Client: The target is vertebrate acireductone dioxygenase: MVQAWYMDDSAEDQRKPHRLQQDVPVSLEQLKALGVDSLSLDADRYESDPELAKIRKENNYTWMDIITIHKDTMPNYEEKLKIFYEEHLHLDDEIRYILEGSGYFDVRDQKDKWIRIFMQKGDMITLPAGIYHRFTLDENVGVYIYIYIYMPLPLGNHHLCCRHVPFRIM

The starting minibinder is: SPVSFRVKKRLLRIILQKGRKPTPEGRKKVRRFRELFMLLRRARKENDEEEFDRVVQQLLDLFPDEDREEAKEILEELKREFFGR

Predicted structure:
């Protein structure tokens, strides 16, 4: 299960936990109130997991990409890491499902405060369309693999354009 | 419902054309939109057409005058889908 907390305002290394000195954890119910649903699945079964297949079918999530973040295999690795940490949003509801590694997805709460969500292997969240968020690796530098799952655009060959709507260009 | 996803996306695209950068004002507007859209889905779930219409008026207030008619037409399409009218 994911863990979440309110971030401090330190400008230190983005890969640190950034917990407040007096820790303020965020519950799954608080995340759900922001439209961020979460659950855990068996990531080793992702290719043929009937629970994942059920979630995709019930929500019409027909597109799936696997993203590997590794310095030796990701082109423009350092530049892409910076881009991932720039605050942005998407026009589609999107699932993040961690296959290997761990990292942070940050989201804004109702008062514009950052919540840091710790995700590790088997953790899954839904990021609703229109939620501002960002991503960073944690201090466990290695391989980070996640499934990016989304509902296709009904506008024919325009679904690739969704990746260009925020101020991020991929 | 697939229609509600398409409607949310179309309306959000209109909003973002006016404030694409994440400023405090832009984030507040997008957050209010998301809250109101969740209330529309709840009104459908509770079969409450009057609440739906009331939330639509609050949603329309988020759009400047030049976009408001387009937003209204999109929301009427959603209403027909939700309530069969």
């Amino acid at each position: 299960m994911v863990q979440a907390w309110y971030m401090d305002d330190s400008a230190e290394d983005q890969r640190k936990p950034h917990r407040l000195q007096q820790d303020v954890p965020v519950s799954l119910e608080q995340l759900k109130a922001l439209g961020v649903d979460s659950l855990s699945l068996d990531a080793d079964r992702y290719e043929s997991d009937p629970e994942l297949a059920k979630i995709r079918k019930e929500n019409n999530y027909t597109w799936m990409d696997i993203i590997t973040i590794h310095k030796d295999t990701m082109p423009n690795y350092e530049e892409k890491l910076k881009i991932f940490y720039e605050e942005h949003l998407h026009l589609d509801d999107e699932i993040r499902y961690i296959l290997e590694g761990s990292g942070y997805f940050d989201v804004r709460d109702q008062k514009d405060k950052w919540i840091r969500i710790f995700m590790q292997k088997g953790d899954m969240i839904t990021l609703p369309a229109g939620i501002y968020h960002r991503f960073t690796l944690d201090e466990n530098v290695g391989v980070y693999i996640y499934i990016y799952i989304y509902m296709p655009l009904p506008l024919g060959n325009h679904h690739l354009c969704c990746r260009h709507v925020p101020f991020r260009i991929m | 419902s697939p229609v509600s996803f398409r409607v949310k996306k179309r309306l959000l695209r209109i909003i973002l054309q006016k404030g694409r950068k994440p400023t405090p004002e832009g984030r507040k507007k997008v957050r209010r939109f998301r809250e109101l859209f969740m209330l529309l889905r709840r009104a459908r779930k509770e079969n409450d057409e009057e609440e739906f219409d009331r939330v639509v008026q609050q949603l329309l207030d988020l759009f400047p005058d030049e976009d408001r008619e387009e937003a209204k037409e999109i929301l009427e399409e959603l209403k027909r889908e939700f309530f069969g009218r």

Consultant: Every structure and outcome here comes from prediction rather than measurement.

Client: In the binder, Gly19 grazes target Tyr132, while Arg27 forms salt bridges with target Glu87 and Asp112 and lies against Arg108 and Tyr132. Is G19D+R27Q predicted to make the binder stickier?

Consultant: No, likely far less sticky, so the start remains the baseline. The mutant has no reliable placement on the target. Neutral glutamine cannot replace those salt bridges, a plausible cause, though losing the loop's flexible glycine may also matter.

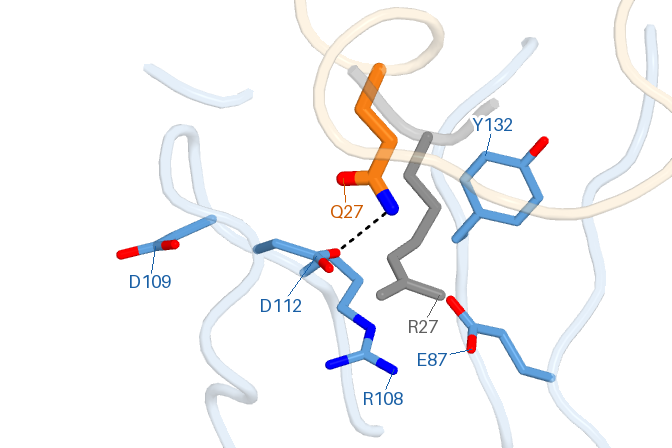
R27Q beside target Glu87, Asp112 and Tyr132, with the old side chain gray, the new one orange and target residues blue. Throughout, dashed lines are the polar contacts of just the one model drawn; only those that persist from model to model count as bonds in the text.

Client: Binder Arg6 rests on target Pro154, and binder Glu35 skims target Gln110. Is R6H+E35T expected to be deleterious to binding?

Consultant: No, it is predicted to be neutral, and the baseline stays. Neither new residue makes a lasting contact, and binder Lys8 loses its salt bridge to target Asp93. These contacts appear dispensable here.

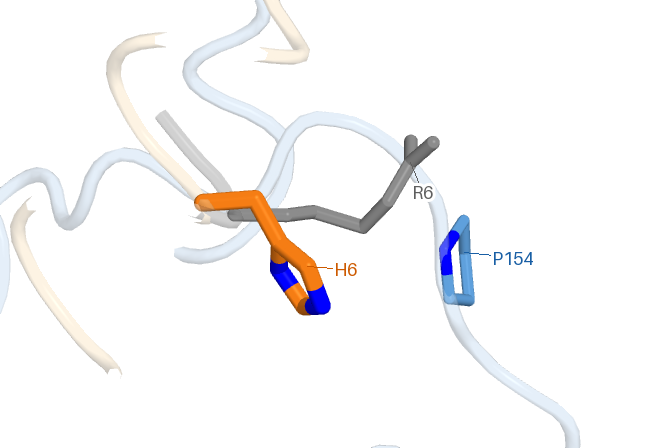
R6H near target Pro154.

Client: Binder Leu12, in the first helix, sits against target Leu91 and Ala129. Does L12A+E35F retain less predicted affinity than the baseline?

Consultant: Yes, far less, and no convincing complex forms. Alanine probably leaves a hydrophobic gap, although the bulky phenylalanine could share the blame.

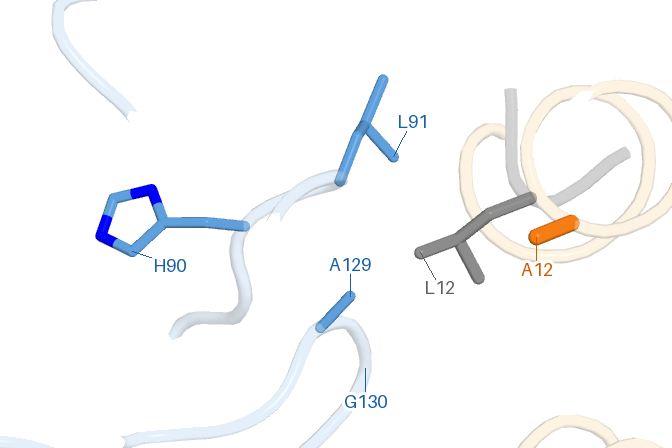
L12A facing target Leu91 and Ala129.

Client: In the binder's second helix, Val30 touches target Gly130 and Tyr132. Neighboring Arg31 hydrogen-bonds to target Gln110's backbone and pairs with Asp112. Is V30N+R31L predicted to be stickier?

Consultant: No, likely much less sticky. Asparagine keeps only target Tyr132, while leucine touches Gln110 without the hydrogen bond or the Asp112 salt bridge. Losing those polar links may be the cost, but neither swap is isolated.

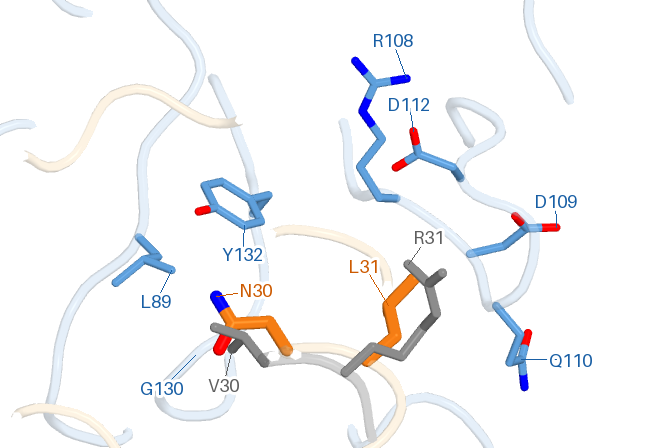
V30N+R31L among target Gln110, Asp112, Gly130 and Tyr132.

Client: Binder Lys9 lies along target Leu91 and Leu153 and forms a salt bridge with Asp92. In the binder's loop, Pro22 meets target Glu87 and Tyr132. Is K9S+P22V expected to harm binding?

Consultant: Yes, it is predicted to be deleterious. Valine keeps proline's partners, and binder Lys21 gains a backbone hydrogen bond to target Tyr132. Serine bonds to target Leu91's backbone but gives up lysine's packing and salt bridge, the likelier problem.

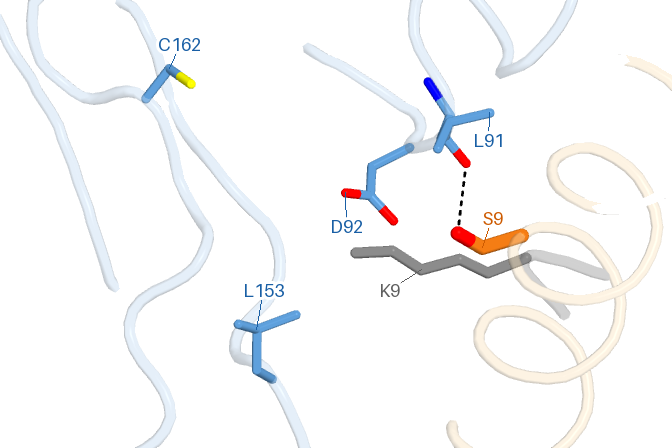
K9S beside target Leu91, Asp92 and Leu153.

Client: L12Q+R27N replaces the leucine against target Leu91 and the arginine bridging target Glu87 and Asp112. Does it retain less computed affinity?

Consultant: Yes, much less, with no dependable binding arrangement. Neutral, polar amides presumably supply neither the hydrophobic surface nor the charge these sites favor.

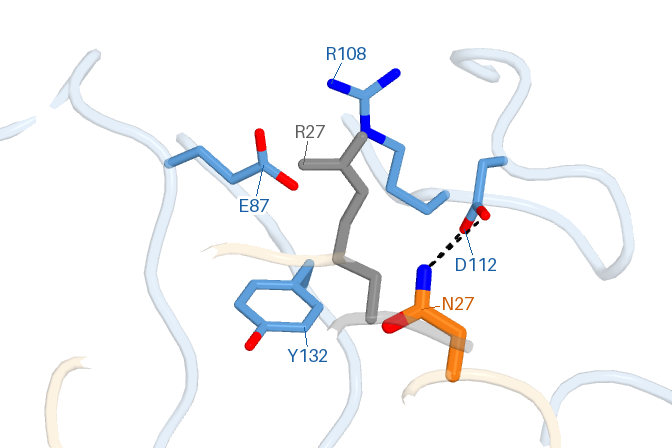
R27N near target Glu87, Arg108, Asp112 and Tyr132.

Client: L12N+V30L changes that same leucine and the valine against target Gly130 and Tyr132. Is it predicted to make the binder stickier?

Consultant: No, likely far less sticky. Its position on the target becomes uncertain. Asparagine may be too polar for its patch, and the larger leucine may crowd the target.

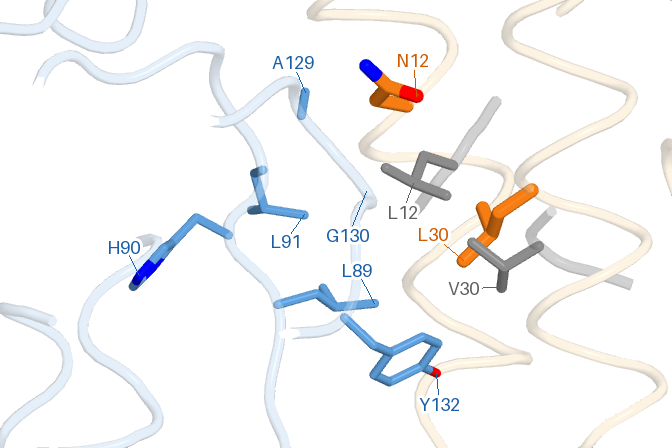
L12N+V30L around target Leu91, Ala129, Gly130 and Tyr132.

Client: Binder Pro2 and Glu35 only brush target Met151 and Gln110, respectively. Is P2Y+E35S deleterious to modelled binding?

Consultant: No, it is about neutral and is not kept. Tyrosine touches and hydrogen-bonds to target Asn60, serine makes no consistent contact, and binder Lys8 loses its bridge to target Asp93. An added hydrogen bond need not bring a net gain.

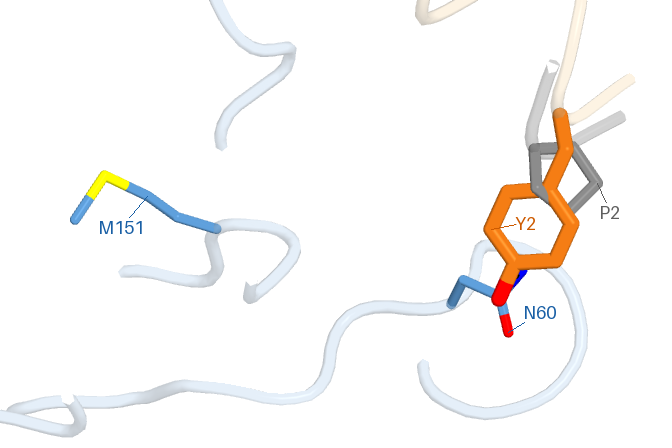
P2Y near target Asn60 and Met151.

Client: Binder Lys8 pairs with target Asp93 and also touches Ala129, bonding to its backbone. Binder Leu16 meets target Leu89. Does K8R+L16F retain less predicted affinity?

Consultant: No, it holds more and becomes the baseline. The binder shifts: its Arg8 keeps the salt bridge but leaves target Ala129, whose backbone now bonds to binder Arg34. Phenylalanine reaches both target Leu89 and Tyr132. That broader aromatic packing may help, though the credit belongs to the pair.

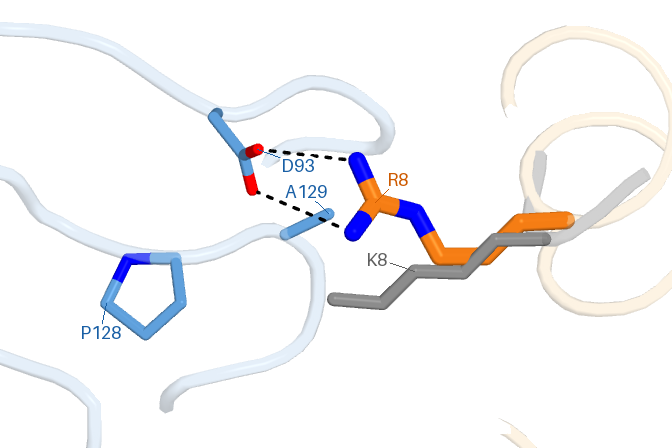
K8R beside target Asp93, Pro128 and Ala129.

Client: Binder Arg20 has no stable partner, while binder Arg34 bonds to the backbones of target Leu34 and Ala129 and touches Gly130. Is R20M+R34I expected to be stickier?

Consultant: No, it is predicted to be far less sticky. Methionine finds no partner either, and isoleucine sits against target Pro128, Gly130 and Ile131. Extra packing here and along the first helix apparently cannot replace arginine's hydrogen bonds.

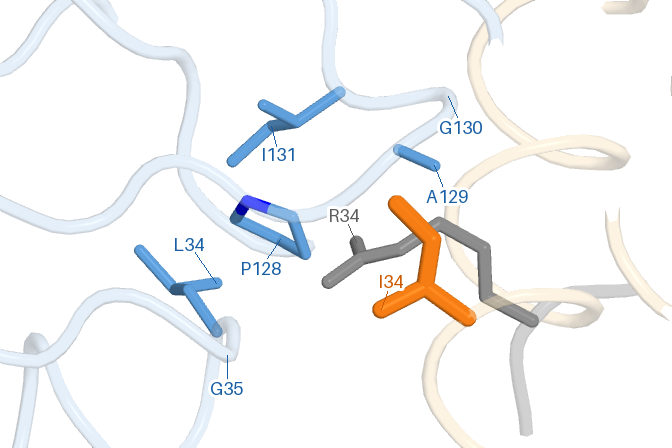
R34I among target Leu34, Pro128, Ala129, Gly130 and Ile131.

Client: Binder Phe16 spans target Leu89 and Tyr132, and binder Arg31 engages target Gln110 and Asp112. Is F16M+R31K predicted to be deleterious?

Consultant: Yes, severely. Methionine loses target Tyr132, lysine keeps Gln110 but loses the Asp112 salt bridge, and binder Leu12 leaves target Ala129. Even conservative swaps can fail, perhaps because shape and reach matter alongside charge and hydrophobicity.

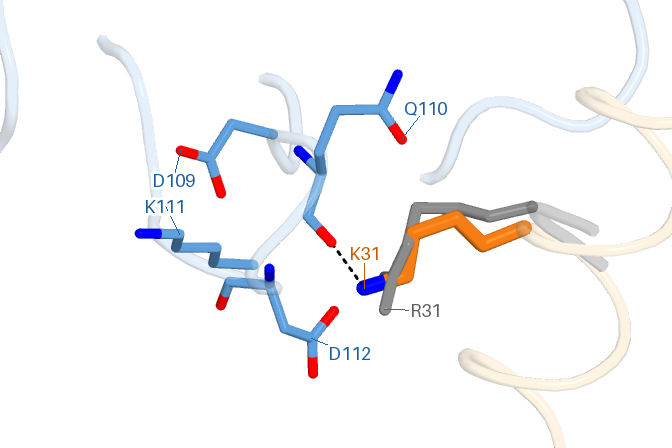
R31K beside target Gln110 and Asp112.

Client: Binder Lys9 now touches target Leu91 and pairs with Asp92, and binder Val30 meets target Gly130 and Tyr132. Does K9R+V30G retain less computed affinity?

Consultant: No, it holds more, and both swaps join the baseline. Arginine keeps lysine's contacts and adds target Leu153, while glycine scarcely reaches Gly130. Elsewhere, binder Arg8 gains target Ala129, binder Leu12 gains target Gly130, and binder Arg20 bonds to target Leu89's backbone. Longer reach and less bulk may together let the binder settle better.

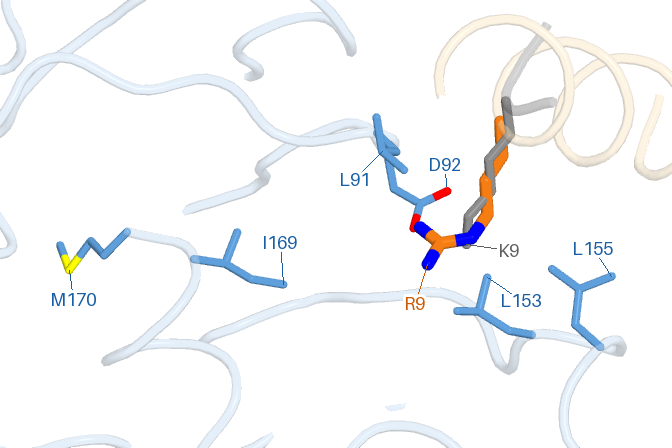
K9R against target Leu91, Asp92 and Leu153.

Client: Binder Pro2 and Gly26 make glancing contact with target Asn60 and Tyr132, respectively. Is P2I+G26K predicted to make the binder stickier?

Consultant: No, likely unchanged, so the baseline stands. Isoleucine has no lasting contact. Lysine leans on target Tyr132, but binder Lys21 loses its backbone bond to that residue, possibly an even trade.

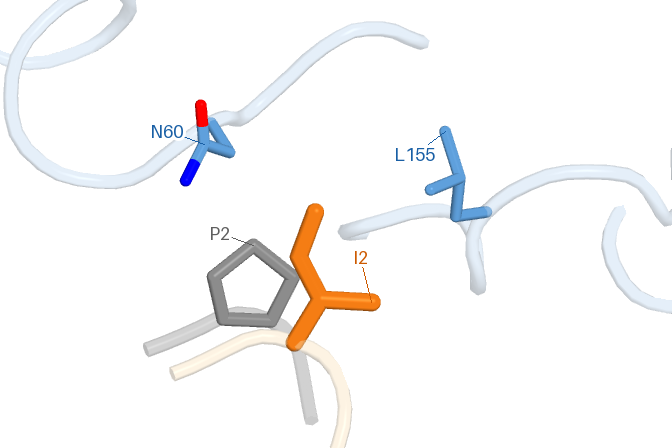
P2I near target Asn60 and Leu155.

Client: Binder Arg6 skims target Pro154 and Leu155, while binder Arg9 engages target Leu91, Asp92 and Leu153. Is R6V+R9I expected to harm binding?

Consultant: Yes, modelled binding weakens. Valine makes no regular contact, and isoleucine still touches target Leu91 and Asp92 but loses Leu153 and the salt bridge. Binder Arg8 and Arg34 also lose some packing. As with serine earlier, this suggests position 9 favors a long, positive side chain.

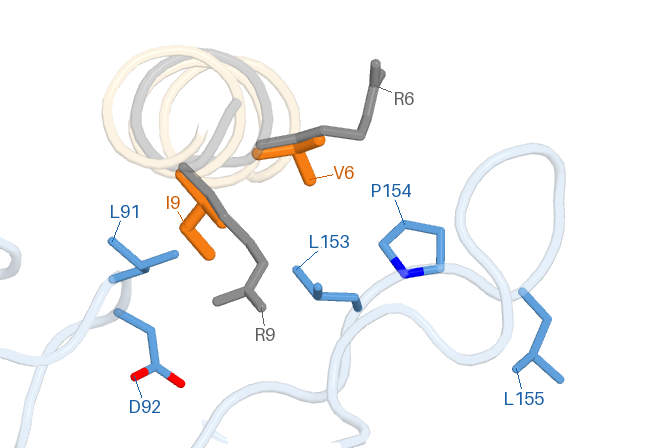
R6V+R9I near target Leu91, Asp92, Leu153 and Pro154.

Client: Binder Leu12 nestles against target Leu91, Ala129 and Gly130, and binder Pro22 against target Glu87 and Tyr132. Does L12M+P22R retain less predicted affinity?

Consultant: Yes, far less, leaving no trustworthy complex to inspect. Leucine's branched shape may matter, or proline may brace the loop; this pair cannot distinguish the two.

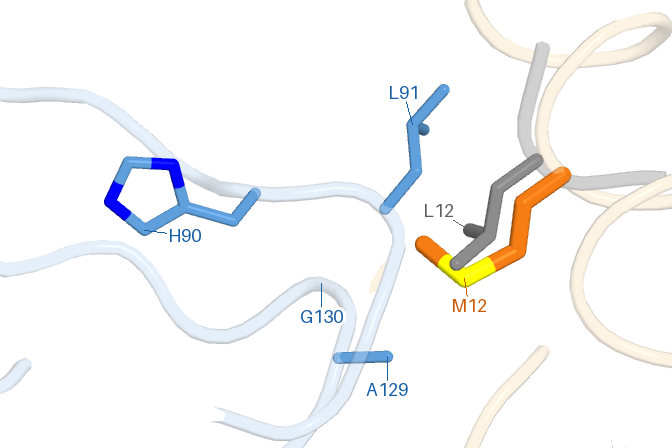
L12M facing target Leu91, Ala129 and Gly130.

Client: Binder Arg20 now lies against target Leu89 and Leu91, hydrogen-bonding to Leu89's backbone and, through its own backbone, to target Tyr132. Binder Arg27 still bridges target Glu87 and Asp112. Is R20Y+R27K predicted to be stickier?

Consultant: No, likely far less sticky, and the binder finds no reliable position. Lysine keeps the charge but may not span two carboxylates as arginine's broad tip does. Tyrosine could also disrupt the loop's contacts.

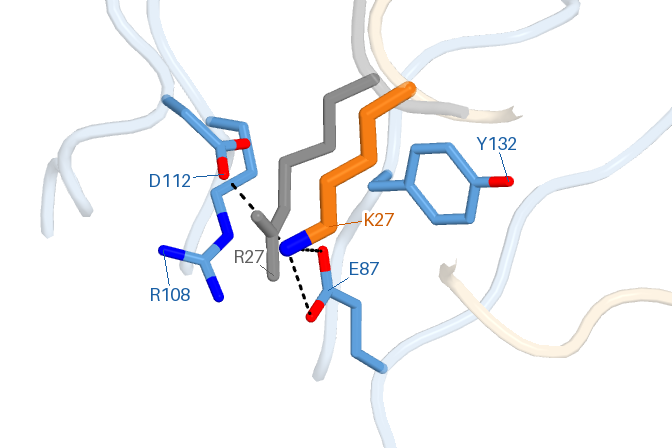
R27K near target Glu87, Arg108, Asp112 and Tyr132.

Client: P22T+R27D changes two binder residues that both touch target Glu87 and Tyr132. Is it deleterious to predicted binding?

Consultant: Yes, strongly, with no credible docking. Aspartate probably repels target Glu87 and Asp112, although threonine's share is unknown.

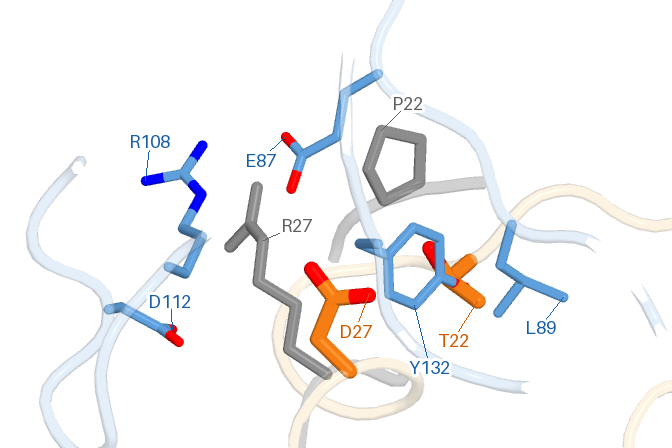
P22T+R27D laid onto the earlier design's pose, near target Glu87, Asp112 and Tyr132.

Client: Binder Arg13 rests on target Leu91, and binder Arg20 engages target Leu89, Leu91 and Tyr132. Does R13Y+R20L retain less computed affinity?

Consultant: Yes, much less. Tyrosine keeps target Leu91 and adds a hydrogen bond to target Arg163. However, leucine preserves only the backbone bond to target Tyr132, and binder Phe16 loses that residue. The lost contacts plausibly outweigh the new bond.

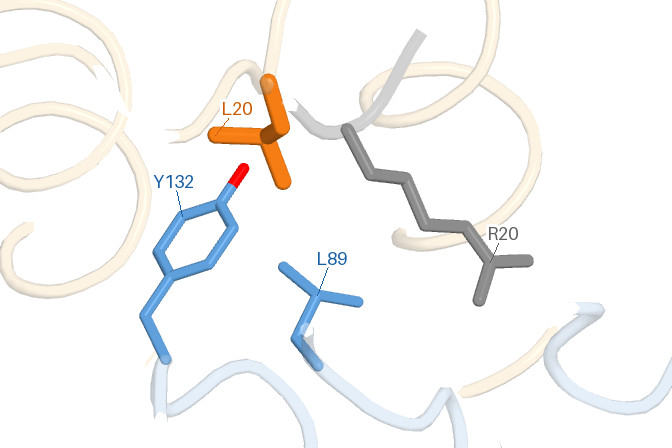
R20L near target Leu89 and Tyr132, with the old binder laid onto the new pose.

Client: Which design is best overall?

Consultant: The one carrying K8R+K9R+L16F+V30G, which is predicted to be far better than the start and has a confidently modelled interface: SPVSFRVRRRLLRIIFQKGRKPTPEGRKKGRRFRELFMLLRRARKENDEEEFDRVVQQLLDLFPDEDREEAKEILEELKREFFGR

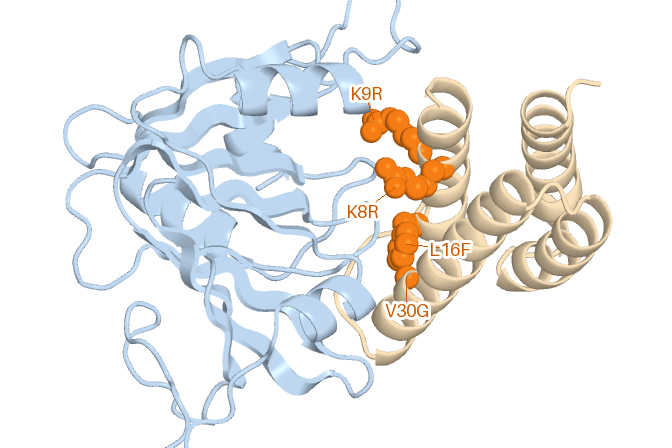
The final complex, with the target pale blue, the binder pale orange and side chains that differ from the start as orange spheres.

Client: What does this target want from a binder?

Consultant: The predictions favor a hydrophobic center surrounded by long, positive side chains. At the center, binder Leu12 fits target Leu91, Ala129 and Gly130, and aromatic binder Phe16 spans target Leu89 and Tyr132. Binder Phe5 adds packing against target Met151, and binder Pro22 against target Glu87 and Tyr132.

Around them, binder arginines meet the target's acids: position 8 with Asp93, 9 with Asp92, 27 with Glu87 and Asp112, and 31 with Asp112. Binder Arg20 and Arg34 hydrogen-bond to the target's backbone, at Leu89 and Gly130 in the final design. Glycine appears to suit binder position 30, at least alongside Arg9, while positions 2, 6, 26 and 35 tolerate some swaps without benefit.

The predictions argue against shrinking binder Leu12 or making it polar, neutralizing or reversing the charges at 9, 27 and 31, assuming lysine can replace arginine, and trading hydrogen bonds to the target's backbone for hydrophobic bulk. Because the swaps come in pairs, each single-position preference remains an inference.